Client: The target is a YbaK/aminoacyl-tRNA synthetase-associated domain-containing protein from Streptomyces. Which part of its surface does the binder cover?

Consultant: A patch made of edge strand, neighboring loops and a little helix, mostly greasy but with several arginines around it. The binder is a 64-residue minibinder that lays its own strands against that patch. Both the complexes and the verdicts on them come from computation, not from the bench, so whether any of these designs really binds is unknown.

Client: Here are the two chains I start from.
Target: MRGHPASEAAKCIVLRVKVDRRTTRHVLAVVPGDRRVDLAAVRALFAARYAGFSDPETAERLARAAPGTVLPFSFDPGLELVADPDVVARPRLYFNAARLDRSLLISGADYERLAKPRIERIAAPAPG
Starting binder: GGPYEVLEVYIKPNKLVFALKDKDGKYAVLLIEFDEEKKEAKPSFIKAKSEEEAKKIAKELYEQ

Predicted starting complex, target first:
Amino acid sequence: MRGHPASEAAKCIVLRVKVDRRTTRHVLAVVPGDRRVDLAAVRALFAARYAGFSDPETAERLARAAPGTVLPFSFDPGLELVADPDVVARPRLYFNAARLDRSLLISGADYERLAKPRIERIAAPAPG
Amino acid sequence: GGPYEVLEVYIKPNKLVFALKDKDGKYAVLLIEFDEEKKEAKPSFIKAKSEEEAKKIAKELYEQ
């Protein structure tokens, strides 16, 4: 454990979304750390044929990071930043900086102001 | 040490800069640069003496 609950962590996952045969979009999905990404919800959001996890090479290129070190910020205009409402609602949101052994802390409100994500319900319901 | 609190963020296509404060009131700047040739992210950590200095350094690095 990194000194905070998983529910206060920003889990960052790069998704591949095939809208149609000519259009593929990439999404940086940000959900609470104890939640899964709801791929069916993402597919519906984009009216897409398919939504799934991006391959590691594409994720690294677009997110400027290795898998597992992805930050909840997009550097690349081809990587759409989408955050679950529960992320921006957190008073305390933790994420790991790339190769540092330290967590960064930001309020969900400051995260929303600074990162300007699209806000959509993309986290699966918590178990129980 | 505990987490760094994020004070400011600056974002460019190949650069992300944070102005930071730790729980002990110490300040820093984290610069993350993407090296397109090596396809690697390179972090740089710079101590600062104050919130004002951390924000100034972060803005200067962003503007480079």

Consultant: In the starting model, binder strand 1 pairs with the target strand around S103 and L105 through backbone hydrogen bonds. Binder V9, I11, L16 and F18 gather on target F73, while F18 and L20 reach L104. Binder F34 lies against target R64, and Y4 against R102.

Client: The first trial joins two edits near the start of the binder, P3A + V6N. P3, in a loop, touches target Y94, S103 and L105. V6, in strand 1, sits against L104 and I106, and its backbone bonds to L105. What happens?

Consultant: The pair is much less likely to bind, by the model, so the parent sequence stays as it is. Neither new residue is placed with confidence. N6 puts a polar side chain where a greasy one met L104 and I106, which may be part of the trouble, but the trial can't separate it from P3A.

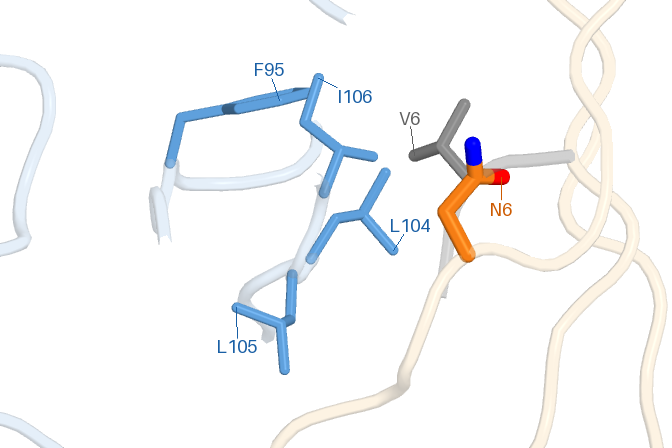
V6N beside target residues F95, L104, L105 and I106, with the old side chain in gray, the new one in orange and the target in blue. Here and below, any dashes link polar atoms that lie close in one sampled model; the text follows the consensus of the predictions, so the two can differ.

Client: Next, L20M in strand 2. L20 rests on target L104. Does a longer, more flexible greasy side chain do as well?

Consultant: By the model, L20M is less likely to bind, and L20 stays. M20 makes only slight contact with L104, although binder F45 now reaches R102. The likely reason is the weakened greasy contact.

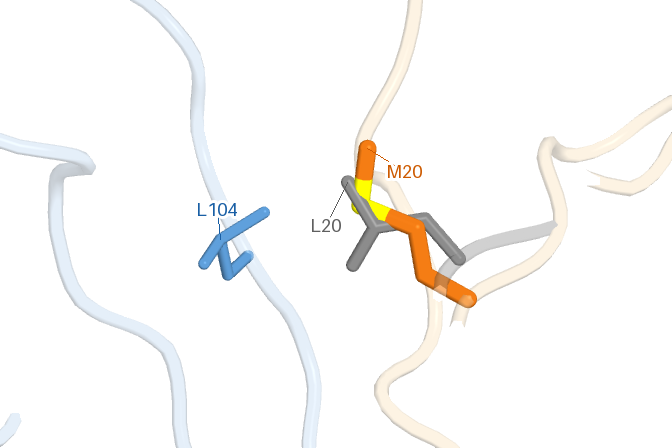
L20M beside target residue L104.

Client: Then A41I, in strand 4. A41 is small and only grazes target R64. What does a bulkier side chain do there?

Consultant: It gains contact, lying against both R64 and A65, yet the design is less likely to bind, by the model. The parent sequence keeps A41. The contacts don't explain this result; perhaps the extra greasy bulk is a poor match for a charged arginine.

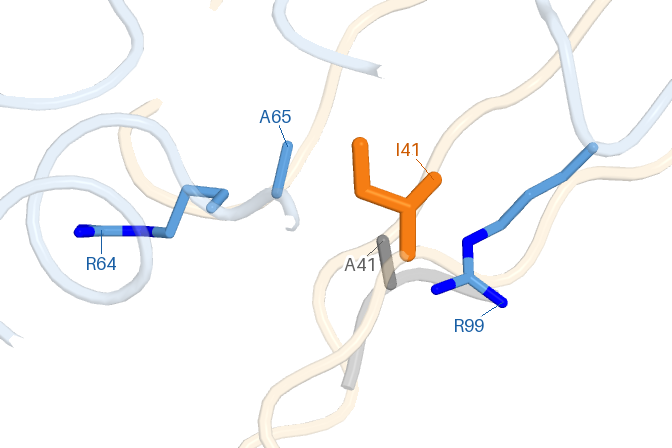
A41I beside target residues R64, A65 and R99.

Client: L16I, in strand 2, keeps the size and moves the branch. L16 touches target F73 and F75. How does I16 compare?

Consultant: This one is more likely to bind, by the model, and I16 joins the parent sequence. I16 keeps F73 and F75 and adds L71, so a slightly different greasy shape probably fills this spot better.

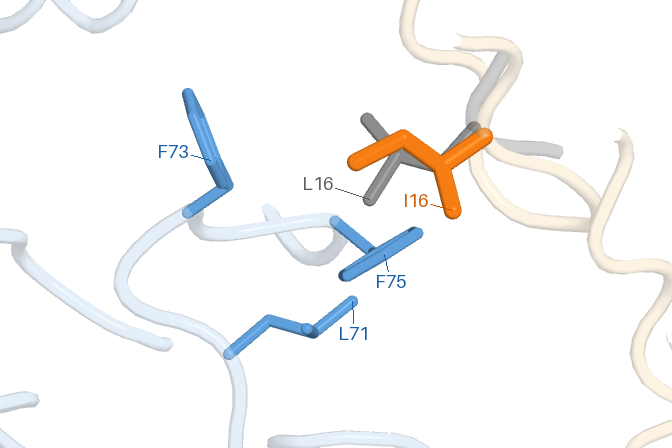
L16I beside target residues L71, F73 and F75.

Client: F18I comes next, also in strand 2. F18 sits among target F73, F95 and L104. Can an aliphatic side chain stand in for the ring?

Consultant: With F18I the design is much less likely to bind, by the model, and F18 stays. I18 only grazes L104 and loses both phenylalanines. Contacts near the binder's start shift too, with P3 leaving L105. The smaller side chain probably leaves the greasy pocket underfilled.

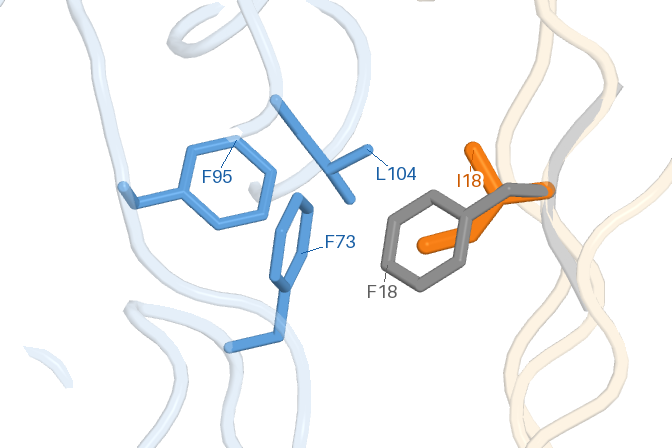
F18I beside target residues F73, F95 and L104.

Client: Back to strand 1 with V6Y, alone this time. V6 now touches target F95, L104 and I106, with its backbone still bonded to L105. What does a large aromatic do?

Consultant: V6Y is much less likely to bind, by the model, so V6 remains. Y6 has no reliable placement, and its contacts can't be read. A plausible reason is that the side chain is too big for a space that holds a valine.

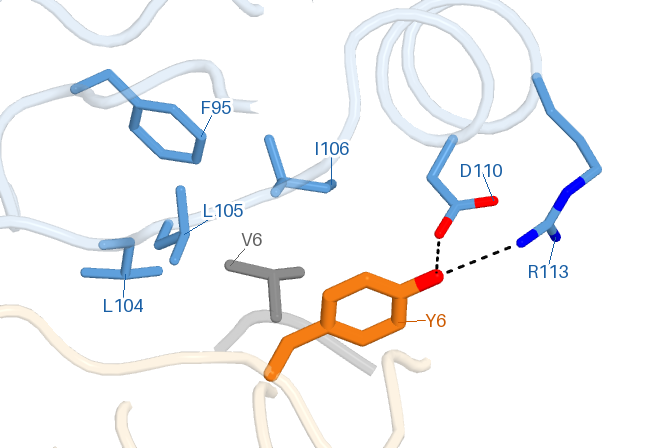
V6Y beside target residues F95, L104, L105, I106, D110 and R113.

Client: F34I, in strand 3. F34 lies against target R64 and F75. Is its ring needed?

Consultant: Isoleucine makes the design less likely to bind, by the model, and F34 is kept. I34 still touches R64 but not F75, and I16 lets go of L71. One possible reason is that an aromatic ring can interact favorably with arginine's positive charge, which isoleucine can't do.

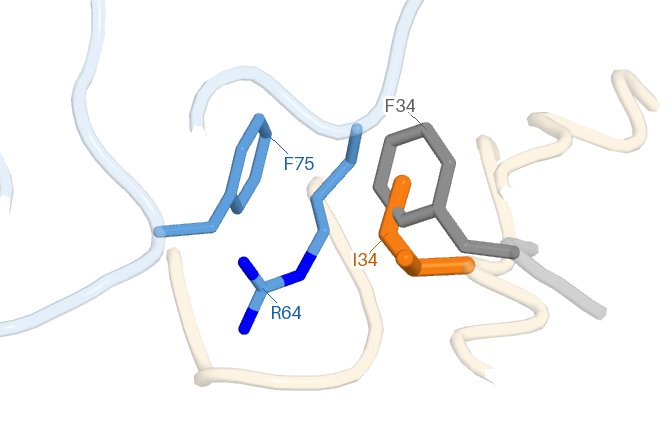
F34I beside target residues R64 and F75.

Client: F18L returns to the residue among F73, F95 and L104, with a different aliphatic shape. Does it matter which one is used?

Consultant: Apparently not: F18L, too, is much less likely to bind, by the model, and the parent sequence is unchanged. L18 can't be placed confidently. As with isoleucine, the likely loss is the size and flatness of the ring.

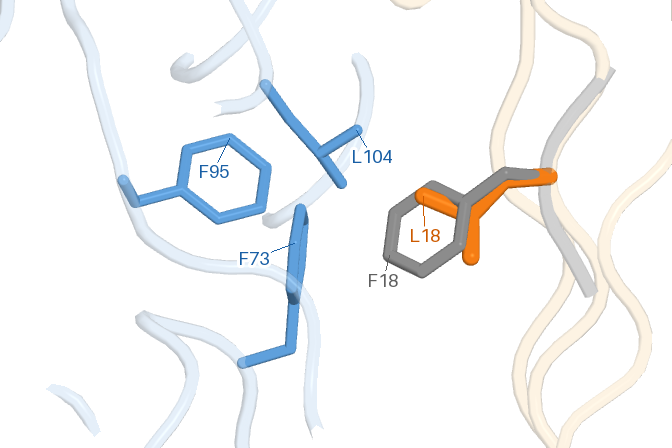
F18L beside target residues F73, F95 and L104.

Client: Now two edits together, G1E + P43E. G1, in the first loop, only brushes target R102. P43, in strand 4, touches A98. What do two acids do here?

Consultant: Together they make the design more likely to bind, by the model, and both enter the parent sequence. E1 forms a salt bridge with R102 and a backbone hydrogen bond with S103. E43 lies against R99 and also pairs with R102. Some contacts of G2, P3 and Y4 are lost. Negative charge beside arginines is the probable benefit, but the trial doesn't show which acid matters more.

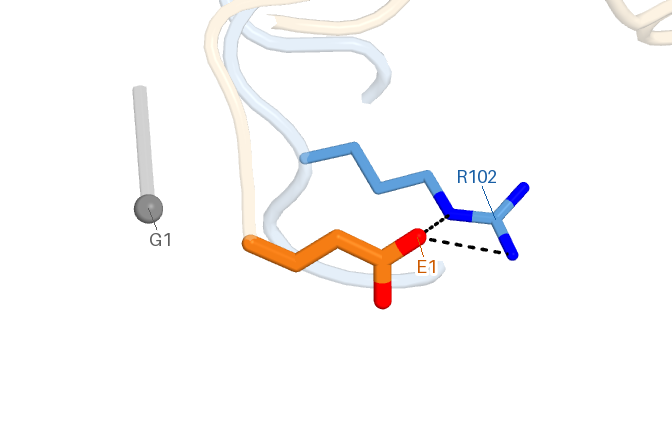
G1E beside target residue R102, with the old binder laid onto the new pose.

Client: F34H tries a polar ring at the position facing target R64 and F75. What changes?

Consultant: The verdict hardly moves: F34H is about as likely to bind, by the model, and F34 is retained. H34 keeps R64 and loses F75, while F18 picks up L71. Histidine is still aromatic, which may be why it fares no worse than phenylalanine.

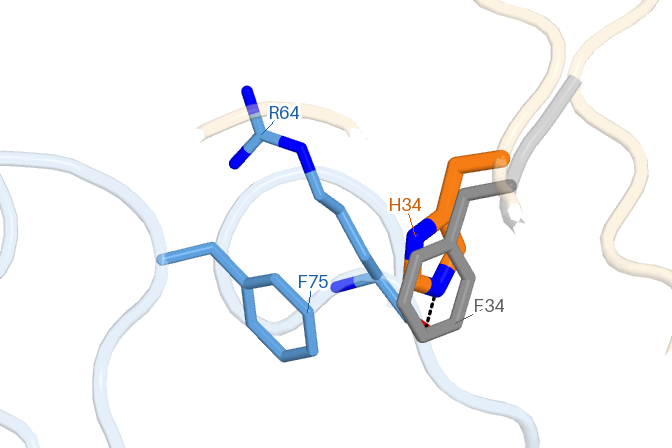
F34H beside target residues R64 and F75.

Client: E5F, in strand 1. E5 barely meets target L105. Does a greasy ring gain anything?

Consultant: It gains a contact but no advantage. F5 lies on L105, yet the design is about as likely to bind, by the model, and E5 stays. The site seems to be on the fringe of the interface, where one more greasy contact counts for little.

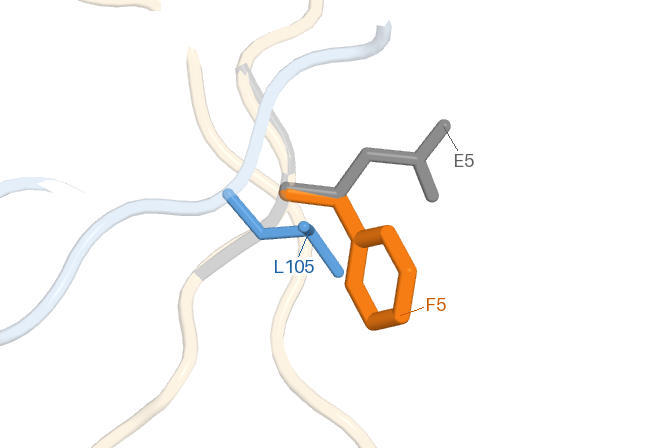
E5F beside target residue L105.

Client: Another pair, E1K + F45M. E1 has its salt bridge with target R102 and its backbone bond to S103. F45, in strand 4, only skims R102. What if the charge at position 1 is reversed?

Consultant: The pair is about as likely to bind, by the model, and the parent sequence keeps E1 and F45. K1 loses the salt bridge but bonds through its backbone to D101 and S103, and M45 has no steady contact. Those backbone bonds may make up for the lost charge pair, though with two edits at once that is uncertain.

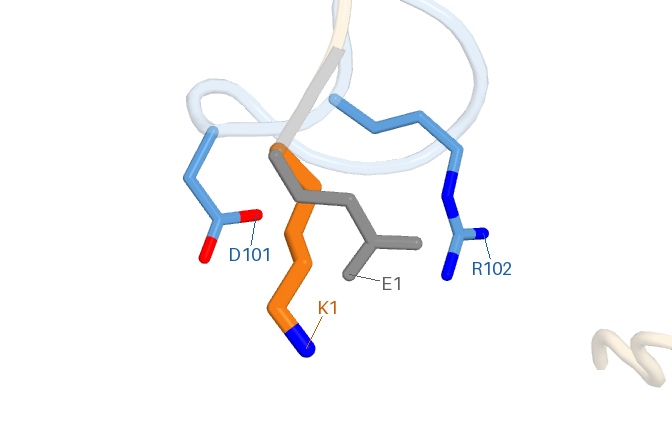
E1K beside target residues D101 and R102.

Client: L20Y puts a large, partly polar ring where L20 meets target L104. How does that go?

Consultant: L20Y is less likely to bind, by the model, so L20 holds its place. Y20 finds no steady contact on the target, and E1 no longer lies against R102. As with methionine, the greasy contact with L104 is what goes missing.

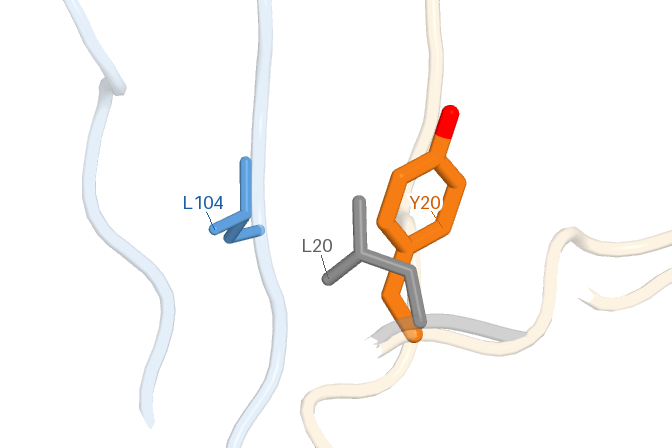
L20Y beside target residue L104.

Client: F34D swaps the ring facing target R64 and F75 for a small acid. What does the model make of it?

Consultant: F34D is more likely to bind, by the model, and D34 enters the parent sequence. It gives up F75 and forms a salt bridge with R64. Nearby, P13 reaches P77, N14 bonds backbone to backbone with F75, and F18 touches L71. Opposite charges are the likeliest reason.

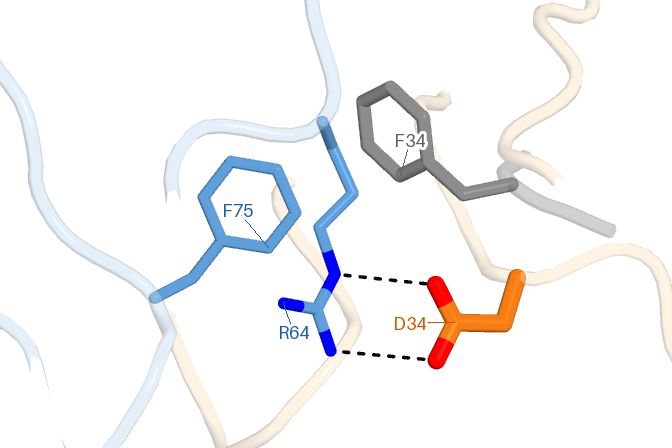
F34D beside target residues R64 and F75.

Client: E5V goes back to the residue that grazes target L105. Does a small greasy side chain differ from the glutamate?

Consultant: Not noticeably: E5V is about as likely to bind, by the model, and E5 stays. V5 also just grazes L105, and E1 gains a salt bridge with R99. With so little contact before or after, the side chain here probably matters little.

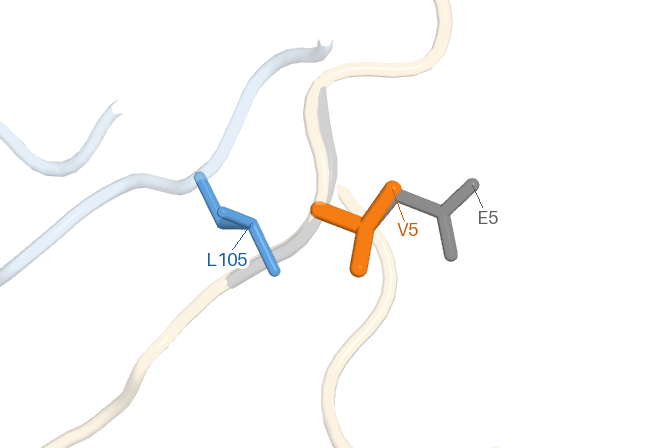
E5V beside target residue L105.

Client: F18Y keeps the ring and adds a hydroxyl. F18 now touches target L71, F73, F95 and L104. Is that a mild edit?

Consultant: Not by the model, which finds F18Y much less likely to bind, so F18 stays. Y18 keeps F73, F95 and L104 but loses L71, and P13 and N14 lose their contacts with P77 and F75. A polar hydroxyl in greasy surroundings may be the cause, though the contacts alone don't account for so large a drop.

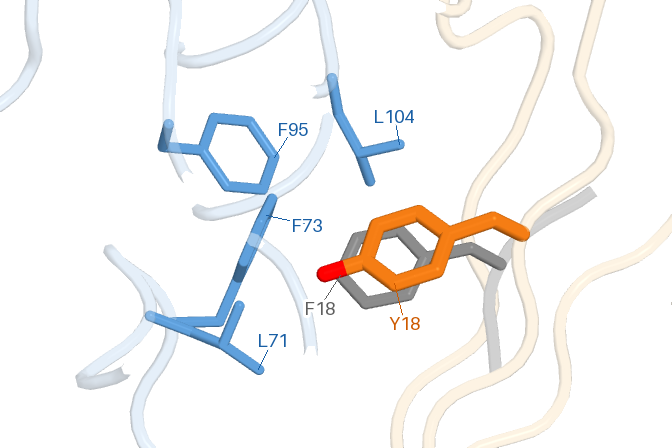
F18Y beside target residues L71, F73, F95 and L104.

Client: And F18W, a bigger aromatic among the same four target residues?

Consultant: F18W is also much less likely to bind, by the model, and the parent sequence stands. W18 holds L71, F73 and L104 but not F95, and I16 loses L71. The larger ring is probably too big for the pocket.

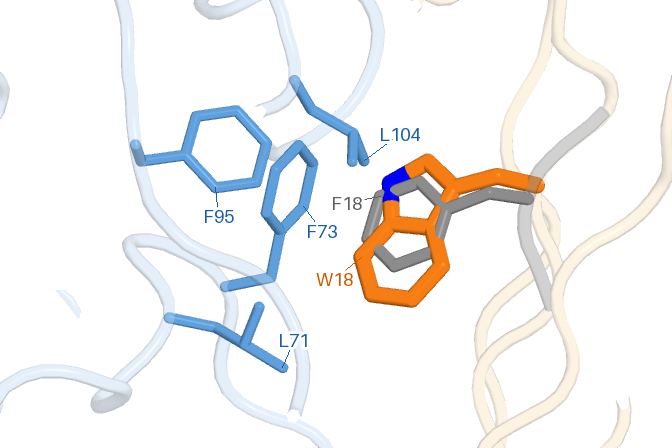
F18W beside target residues L71, F73, F95 and L104.

Client: That is the last trial. Which design is the overall best?

Consultant: The parent sequence as it now stands, with G1E, L16I, F34D and P43E. It is much more likely to bind than the starting design, by the model.
Final binder: EGPYEVLEVYIKPNKIVFALKDKDGKYAVLLIEDDEEKKEAKESFIKAKSEEEAKKIAKELYEQ

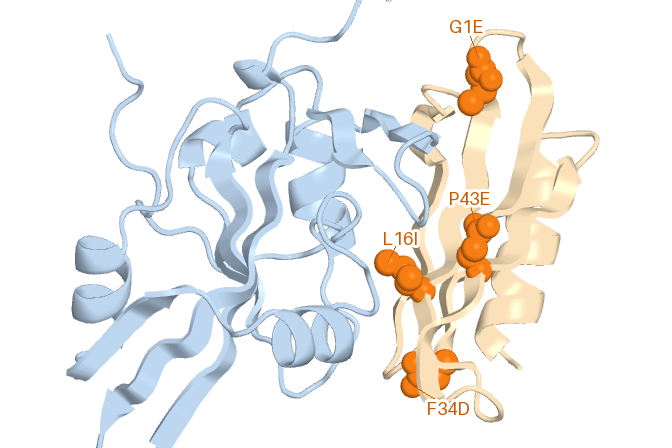
The whole final complex, with the target in pale blue, the binder in pale orange and the side chains that differ from the start as orange spheres.

Client: So what does this target want from a binder?

Consultant: The predictions favor a greasy center with acids around it. Position 18 is the most demanding: phenylalanine fits among L71, F73, F95 and L104, while I, L, Y and W all fare much worse. Position 16 favors isoleucine over leucine against L71, F73 and F75. Position 20 favors leucine on L104, over both methionine and tyrosine. Position 6 favors a compact greasy valine; tyrosine does much worse, and asparagine does too, though it was only tried with P3A.

Around the edge, the arginines favor acids. At position 34, aspartate facing R64 beats phenylalanine; histidine only matches phenylalanine, and isoleucine falls below it. Glutamates at 1 and 43, near R99 and R102, help as a pair, but their shares are unknown, and the lysine at position 1, tried with F45M, changes little. Position 5 tolerates E, F or V, so it is a poor place to look for gains. Avoid bulk at position 41, where isoleucine does worse than alanine despite touching more of the target. More contact, in these predictions, is not always better.